# Fitting a two-helix minibinder to a dehydrogenase domain

A lone tyrosine stood on a loop of the target site, among phenylalanines and aliphatic side chains supplied by helices and strands. The target was a D-isomer specific 2-hydroxyacid dehydrogenase catalytic domain-containing protein from jawed vertebrates, and the binder was a 64-residue minibinder. All structures and binding outcomes here were computed, and none was measured.

Target sequence: MNNQPHVLAYALHETEGIPERFAELIKKHFNIIYYEEFLKNEKELAEKIQFIFGWKHYPKIDEKLLKSLPHLKAIINYGVGVDHLDLPMINSFGVKVANTPHVVDNATAEMGMALMLASARNILEGKM

Starting binder sequence: SIEDEREEFLEEFVEFIKEGIQEIREAKDEEEYEEAIKEAQQDIRLMKILVQFYFESKEEKKNS

Predicted structure:
């Protein structure tokens, strides 16, 4: 209930961090720690962080950061390829770079696709 | 319970999709339509990722 996982993100920013529309959704289920806040209280906050939310190229994932996060389990990499990530180095810390090769819940994925497709068809047909 | 949490995520996912559908319905030309579709696809991908990591944080997920 109040055991929400802690997620490190670079900033609340459209191109360098979490866009505002996603931040409200993520905050319902996660405790977000922004990078500037982390630097101000690194010792205390580092013990809590289990995930990094990677949007485009931010935050930068290097060995210093990974060494500072003893409980880090995974990096959520969204909207950016992995060429900028040193995957062998990241994996050597026992940290996964996660993608979603399969939906967690097929019913949820089917519902989302059905609603989007229905809306697209209505737009195309409504022109007639 | 885990079932209750899955249902909450499902409700939030549906709400996010409804917003995307509204933008698709409001598209006035092909350019706006294509952008609305891209944004809805990004939102769906984000929801899948968030659900996966939320439940992994609760279970210590194995690779399988």
């Amino acid at each position: 209930m109040n055991n929400q996982p802690h997620v490190l993100a670079y900033a609340l920013h459209e191109t360098e961090g979490i866009p505002e529309r996603f931040a409200e959704l993520i905050k319902k289920h996660f405790n977000i720690i922004y990078y500037e806040e982390f630097l101000k209280n690194e010792k205390e906050l580092a013990e809590k962080i289990q995930f990094i939310f990677g949007w485009k190229h931010y935050p930068k994932i290097d060995e210093k950061l990974l060494k500072s996060l003893p409980h880090l389990k995974a990096i959520i990499n969204y909207g950016v390829g992995v060429d900028h990530l040193d995957l062998p180095m990241i994996n050597s810390f026992g940290v996964k770079v996660a993608n979603t090769p399969h939906v967690v819940d097929n019913a949820t994925a089917e519902m989302g696709m059905a609603l989007m497709l229905a809306s697209a068809r209505n737009i195309l047909e409504g022109k007639m | 319970s885990i079932e209750d949490e899955r249902e909450e995520f499902l409700e939030e996912f549906v709400e996010f999709i409804k917003e995307g559908i509204q933008e698709i319905r409001e598209a006035k030309d092909e350019e706006e339509y294509e952008e609305a579709i891209k944004e809805a696809q990004q939102d769906i991908r984000l929801m899948k990722i968030l659900v996966q990591f939320y439940f992994e944080s609760k279970e210590e997920k194995k690779n399988s």

Each candidate was made from the working design, the best binder up to that point, and compared with it. The starting binder could not be placed on the target with confidence.

## Leu10→Gly/Lys48→Arg

Leu10→Gly/Lys48→Arg probably made no real difference to predicted affinity. Glycine removed a hydrophobic side chain from the binder's first helix, while arginine preserved a positive charge on the second. Neither version had a reliable pose, so no contacts could be compared, and the starting binder remained the working design.

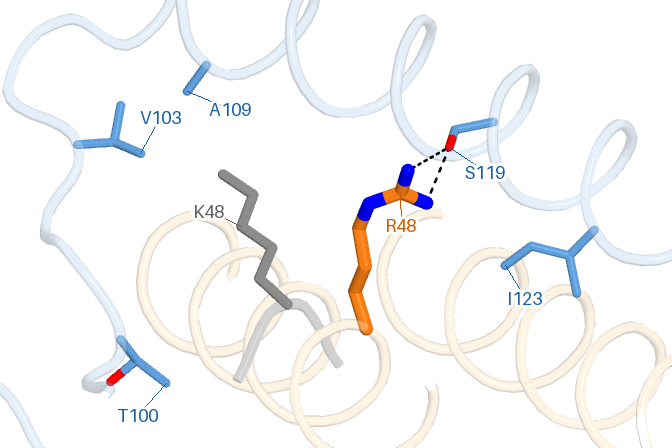
Lys48→Arg is shown with the old side chain gray, the new one orange, and target residues including Thr100, Val103 and Ile123 blue. Each close-up shows one of several predicted models, with close polar atoms joined by dashes; the text goes by what most predictions agree on, which may be fewer bonds.

## Glu12→Asp/Leu46→Thr/Leu50→Phe

The Glu12→Asp/Leu46→Thr/Leu50→Phe candidate was predicted to bind more avidly than the working design. A defined pose emerged, with binder Phe50 nestled against target Ile26, Phe30, Phe53 and Ile76, a nonpolar cluster well suited to an aromatic ring. Binder Thr46 met target Phe22 and Tyr78. Binder Asp12 lay against target Leu25, forming a salt bridge with Lys28 and a hydrogen bond to His29. No replacement could be credited alone, and all three were carried forward.

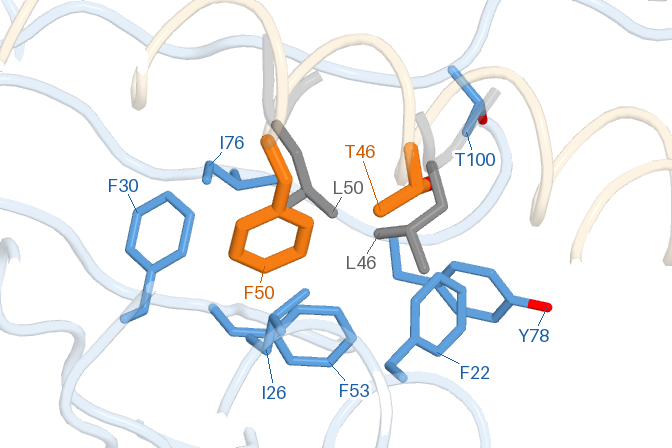
Leu50→Phe and Leu46→Thr are shown with target Phe22, Ile26, Phe30, Phe53, Ile76 and Tyr78.

## Phe16→Met/Ile49→Phe/Tyr54→Phe

Phe16→Met/Ile49→Phe/Tyr54→Phe left the modelled hold on the target far looser. The candidate lost its defined pose and was discarded. Previously, binder Phe16 had covered target Arg21, Phe22 and Leu25; binder Ile49 had met target Ile76 and Ala98; and binder Tyr54 had touched target Pro5, His29 and Phe30. A lost ring, added bulk against the strands or a missing hydroxyl could each have been responsible.

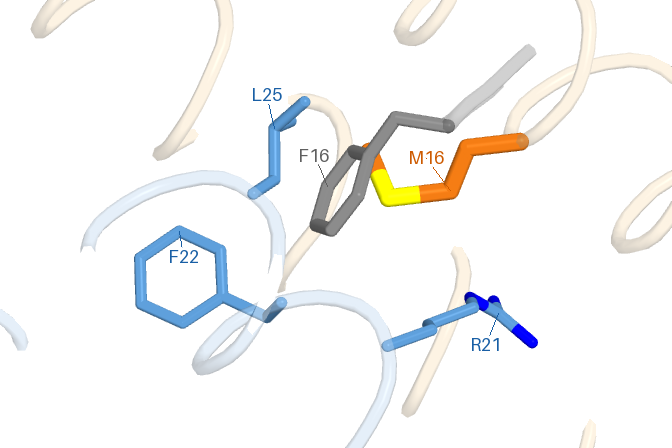
Phe16→Met is shown with target Arg21, Phe22 and Leu25.

## Gly20→Ala/Arg45→Gln

Gly20→Ala/Arg45→Gln amounted to a predicted improvement. Binder Arg45 had touched target Pro101, and glutamine reached Thr100 as well. Nearby, binder Gln41 gained target Val103, and binder Ile49 gained target Asn99. Position 20 made no lasting contact in either form, although alanine favors a helix more than glycine does and may have steadied the binder. Both replacements were kept.

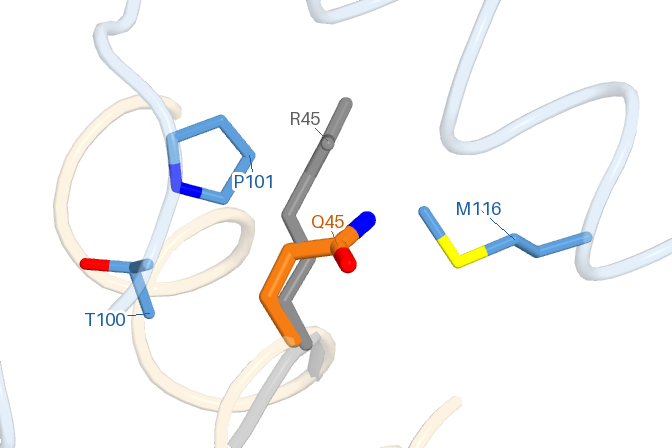
Arg45→Gln is shown with target Thr100, Pro101 and Met116.

## Glu7→Ser/Leu10→Ala/Met47→Gln

In the predictions, Glu7→Ser/Leu10→Ala/Met47→Gln performed worse than the working design. Binder Met47 had rested on target Phe22, Leu25 and Ile26, whereas glutamine no longer reached Ile26. A polar amide plausibly suited this oily patch less well, though it was not tested alone. Binder position 7 stayed free of stable contacts, and Ala10 kept target Ile123 while adding Leu124. The candidate was dropped.

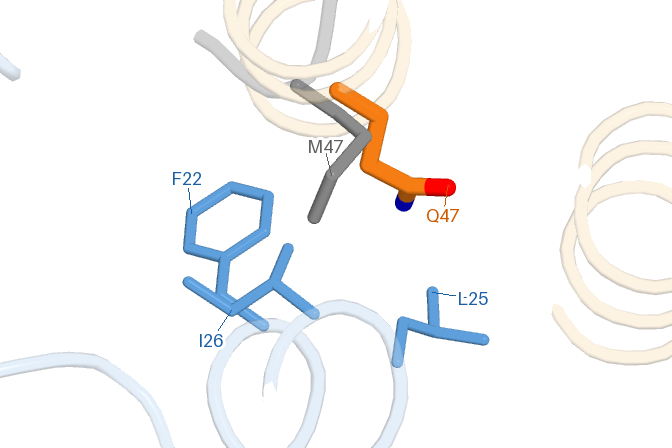
Met47→Gln is shown with target Phe22, Leu25 and Ile26.

## Glu56→Leu/Lys58→Asp

The computed verdict on Glu56→Leu/Lys58→Asp was a probable loss in affinity. Binder Glu56 had formed a salt bridge with target Lys96, and binder Lys58 had hydrogen-bonded to the backbone of target Asn3. Leucine has no charge to offer, and aspartate cannot stand in for lysine as a donor. Neither engaged the target steadily, and neither was kept.

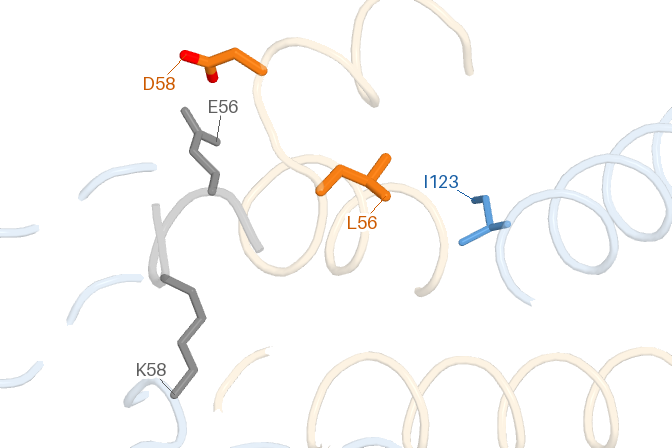
Lys58→Asp and Glu56→Leu are shown with target Ile123, the old binder overlaid on the new pose.

## Phe9→Asn/Glu39→Tyr

The Phe9→Asn/Glu39→Tyr candidate was expected to bind far less avidly than the working design. Binder Phe9 had lain against target Leu25, His29 and Phe30, while binder Glu39 had paired with target Arg21. With both the ring and the charge gone, no dependable pose remained. Their separate costs were unknown, and the working design stood.

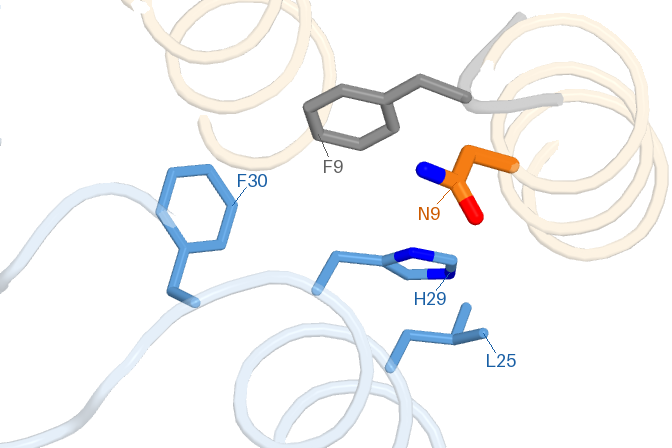
Phe9→Asn is shown with target Leu25, His29 and Phe30.

## Ile21→Leu/Lys61→Gln

Ile21→Leu/Lys61→Gln tightened the predicted hold on the target. Binder Leu21 reached target Met113, which the differently branched isoleucine had not. Binder Lys61 had bonded to the backbone of target Asn2, whereas glutamine lay against Asn3 and hydrogen-bonded to its backbone and side chain. Binder Leu10 also gained target Leu124, and binder Val14 gained target Leu117 and Arg121, suggesting a better seated first helix. Both replacements entered the working design.

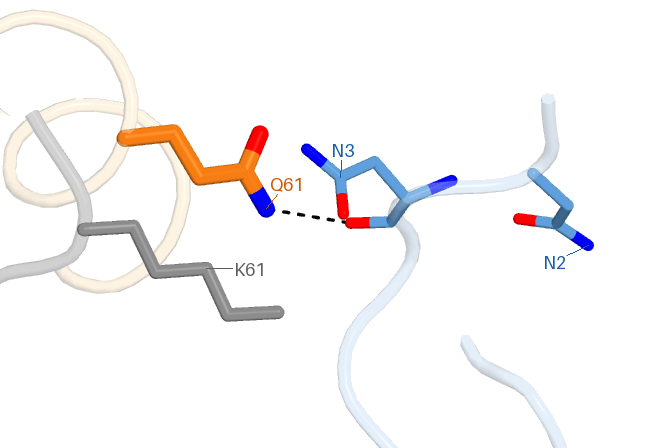
Lys61→Gln is shown with target Asn2 and Asn3.

## Phe9→Met/Ile37→Ala

Phe9→Met/Ile37→Ala was a predicted setback. Binder Met9 retained target His29 but lost Leu25 and Phe30, and binder Ala37 gave up the contacts isoleucine had made with target Asn106 and Glu110. Both helices thus lost packing, either of which could have mattered, and the candidate was set aside.

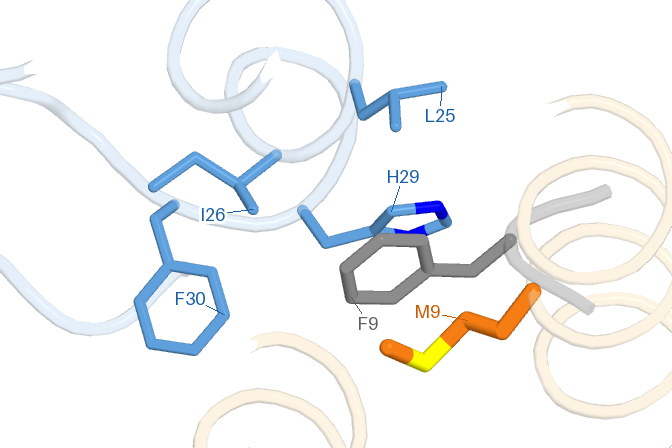
Phe9→Met is shown with target Leu25, Ile26, His29 and Phe30.

## Glu7→Ile/Phe13→Arg/Ala40→Leu

As modelled, Glu7→Ile/Phe13→Arg/Ala40→Leu performed far worse than the working design. Binder Glu7 had by now acquired packing against target Leu124 and a salt bridge with Lys127, which isoleucine forfeited. Binder Leu40 lost the contact alanine had made with target Met113, so extra bulk did not mean extra packing. Binder Phe13 had only grazed target Ala120, and arginine brought a possibly unwelcome charge against target Met116. None was retained.

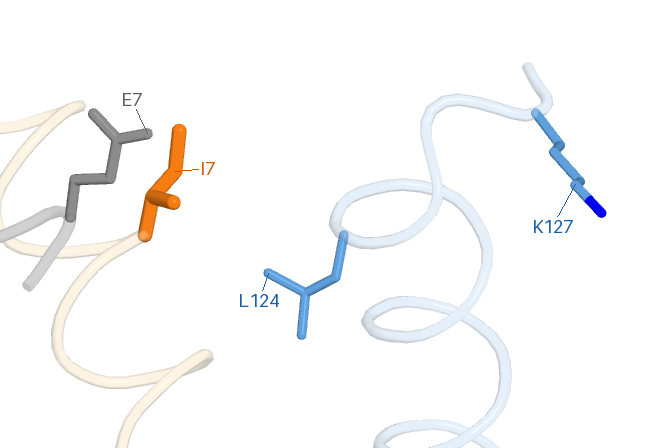
Glu7→Ile is shown with target Leu124 and Lys127.

## Ile37→Tyr/Asp43→Ile

The prediction for Ile37→Tyr/Asp43→Ile pointed to a large loss in affinity. Binder position 37 shifted from target Asn106 and Glu110 to Thr108 and Ala109. Binder Asp43 had made a salt bridge with target Arg21 and a hydrogen bond to Tyr78; isoleucine offered only packing, against Pro19, Phe22 and Tyr78. Binder Val14 also lost target Ala120 and Arg121, as though the larger side chains had displaced the binder. The candidate was rejected.

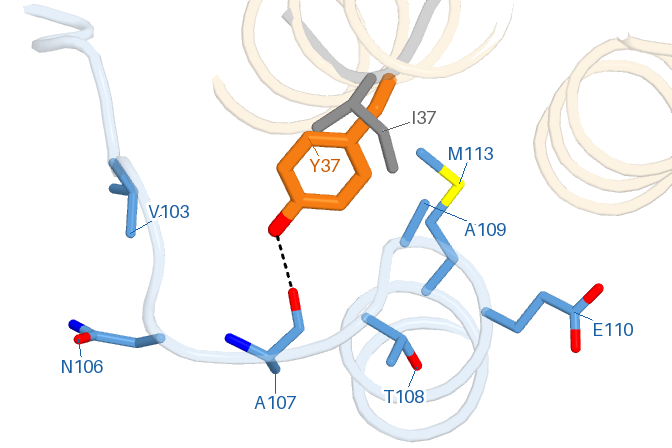
Ile37→Tyr is shown with target Asn106, Thr108, Ala109 and Glu110.

## Glu5→Leu/Glu34→Asn/Asp43→Tyr

The Glu5→Leu/Glu34→Asn/Asp43→Tyr candidate was predicted to bind much less avidly than the working design. Binder Leu5 lost a faint contact with target His29, and binder Asn34 lost a hydrogen bond to target Asn106. Binder Tyr43 exchanged polar bonds for packing across target Pro19, Phe22, Trp55 and Tyr78, while binder Leu10 came away from target Ile123 and Leu124. Broader local contact may have cost the fit elsewhere, and the replacements were abandoned.

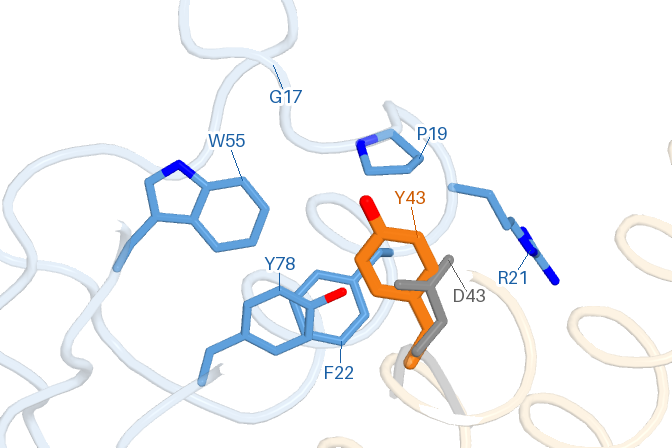
Asp43→Tyr is shown with target Pro19, Arg21, Phe22, Trp55 and Tyr78.

## Glu5→Leu/Glu60→Val

Glu5→Leu/Glu60→Val left the computed hold much looser. Binder Glu60 had formed a salt bridge with target Lys73, which the short, uncharged valine merely brushed. Binder Leu5 again lost the light touch on target His29. The broken bridge was a plausible cause, but Leu5 also appeared in the preceding large loss and could not be cleared. Both glutamates stayed.

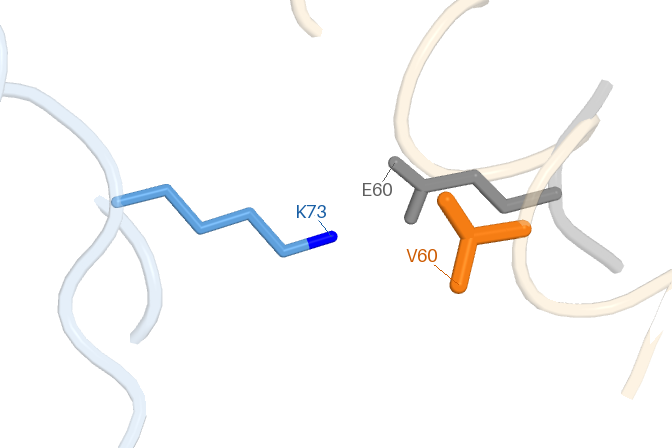
Glu60→Val is shown with target Lys73.

## Phe16→Ala

Phe16→Ala was a large predicted setback. The binder's ring had spanned target Phe22 and Leu25, whereas alanine reached only Phe22. Polar contacts rearranged too, with binder Glu23 replacing Glu39 as a partner of target Arg21. Made alone, this replacement showed that Phe16 mattered, probably by covering the nonpolar face of the target helix, and phenylalanine was retained.

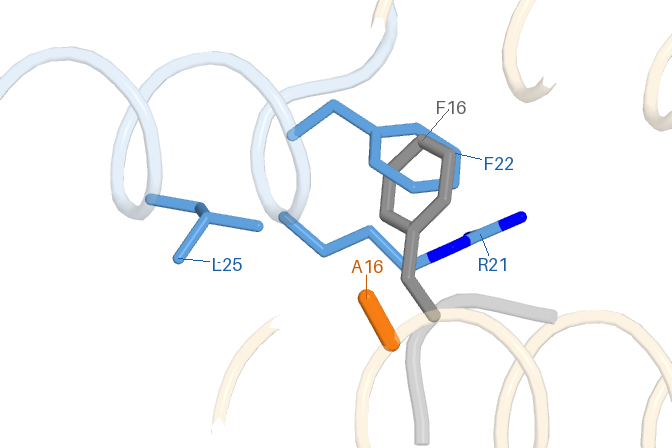
Phe16→Ala is shown with target Arg21, Phe22 and Leu25.

## Glu3→Phe

In modelled binding, Glu3→Phe performed on par with the working design. Binder Glu3 had scarcely reached target Lys127, and phenylalanine settled against it, while binder Ile24 lost target Met113. The added contact near the binder's tip apparently brought no net benefit, and it was not adopted.

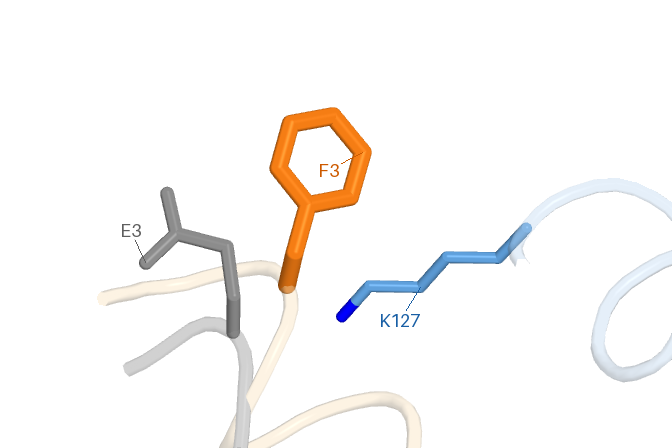
Glu3→Phe is shown with target Lys127.

## Tyr33→Lys

Tyr33→Lys probably lowered affinity, by the computed reading. Binder Tyr33 had leaned on target Asn106 and hydrogen-bonded to Glu110. Lysine only skimmed that glutamate despite its complementary charge, and binder Glu34 lost its bond to target Asn106. A rigid ring bearing a hydroxyl seemed to fit better than a flexible cation, so tyrosine stayed.

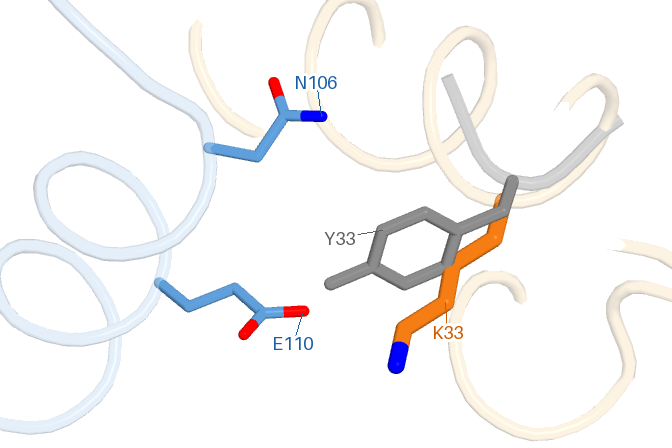
Tyr33→Lys is shown with target Asn106 and Glu110.

## Asp43→Ser

The Asp43→Ser candidate was expected to bind more avidly than the working design. Serine still touched target Tyr78 but surrendered the hydrogen bond to it, the packing on Arg21 and Phe22, and the salt bridge with Arg21. In exchange, binder Glu23 paired with target Arg21, binder Phe16 lay against that arginine, and binder Glu8 paired with target Lys28.

Some of these contacts had also appeared in poorer candidates, so they were an incomplete explanation. Together with the isoleucine and tyrosine candidates, the result suggested that small size mattered more than charge at position 43. Serine was carried forward.

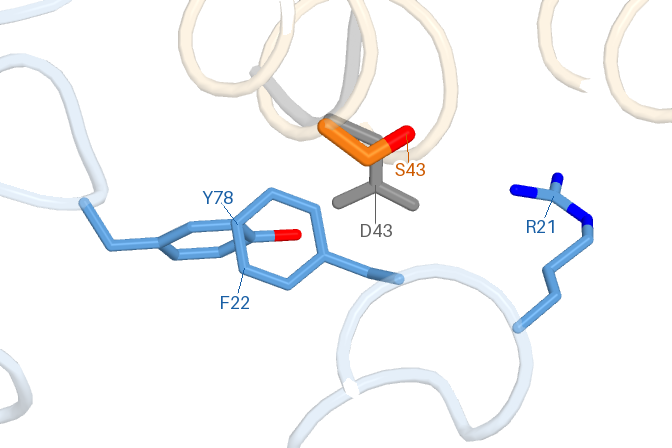
Asp43→Ser is shown with target Arg21, Phe22 and Tyr78.

## Phe13→Ile

Phe13→Ile left the predicted hold far looser than that of the working design. Both side chains only grazed target Leu25, so direct contacts did not explain the result. Farther away, binder Phe50 lost target Val7, and binder Tyr54 lost target His29 and its hydrogen bond to Gln4. The ring may have braced the binder's own helices, and it was retained.

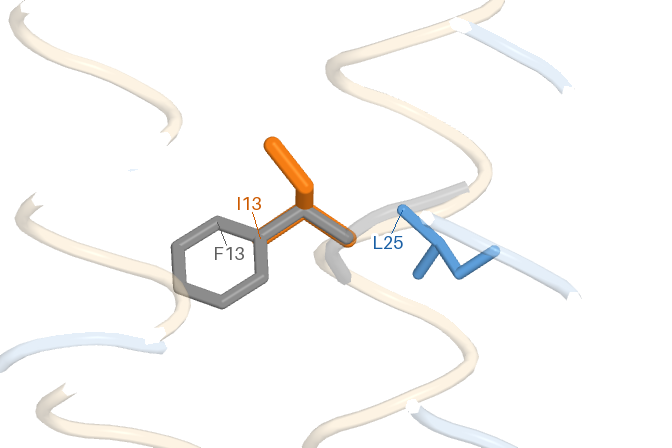
Phe13→Ile is shown with target Leu25.

## The resulting design and the target's preferences

The best design overall was the Asp43→Ser candidate, carrying Glu12→Asp/Gly20→Ala/Ile21→Leu/Asp43→Ser/Arg45→Gln/Leu46→Thr/Leu50→Phe/Lys61→Gln. It was predicted to bind far better than the start, through a confidently modelled interface.

Final binder sequence: SIEDEREEFLEDFVEFIKEALQEIREAKDEEEYEEAIKEAQQSIQTMKIFVQFYFESKEEQKNS

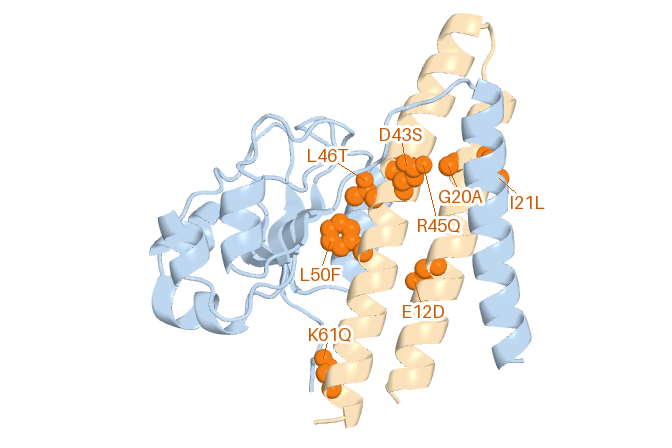
The whole final complex is shown with the target pale blue, the binder pale orange, and side chains that differ from the start as orange spheres.

The predictions favored a hydrophobic center, with binder Phe9, Phe16, Met47 and Phe50 covering the target surface from Phe22 to Phe30, and binder Ile49 and Tyr54 alongside. They favored small polar side chains, binder Ser43 and Thr46, against target Tyr78. Around this center, they favored the polar partners Asp12, Tyr33, Gln45, Glu60 and Gln61 on the binder, facing target Lys28, Glu110, Thr100, Lys73 and Asn3, respectively.

The evidence was firmest for binder Phe13, Phe16, Tyr33 and Ser43, whose positions were tested singly; the rest came from grouped replacements. The predictions argued against removing the first helix's rings at positions 9, 13 and 16, adding bulk at position 43, and trading salt-bridging glutamates at the rim for nonpolar side chains.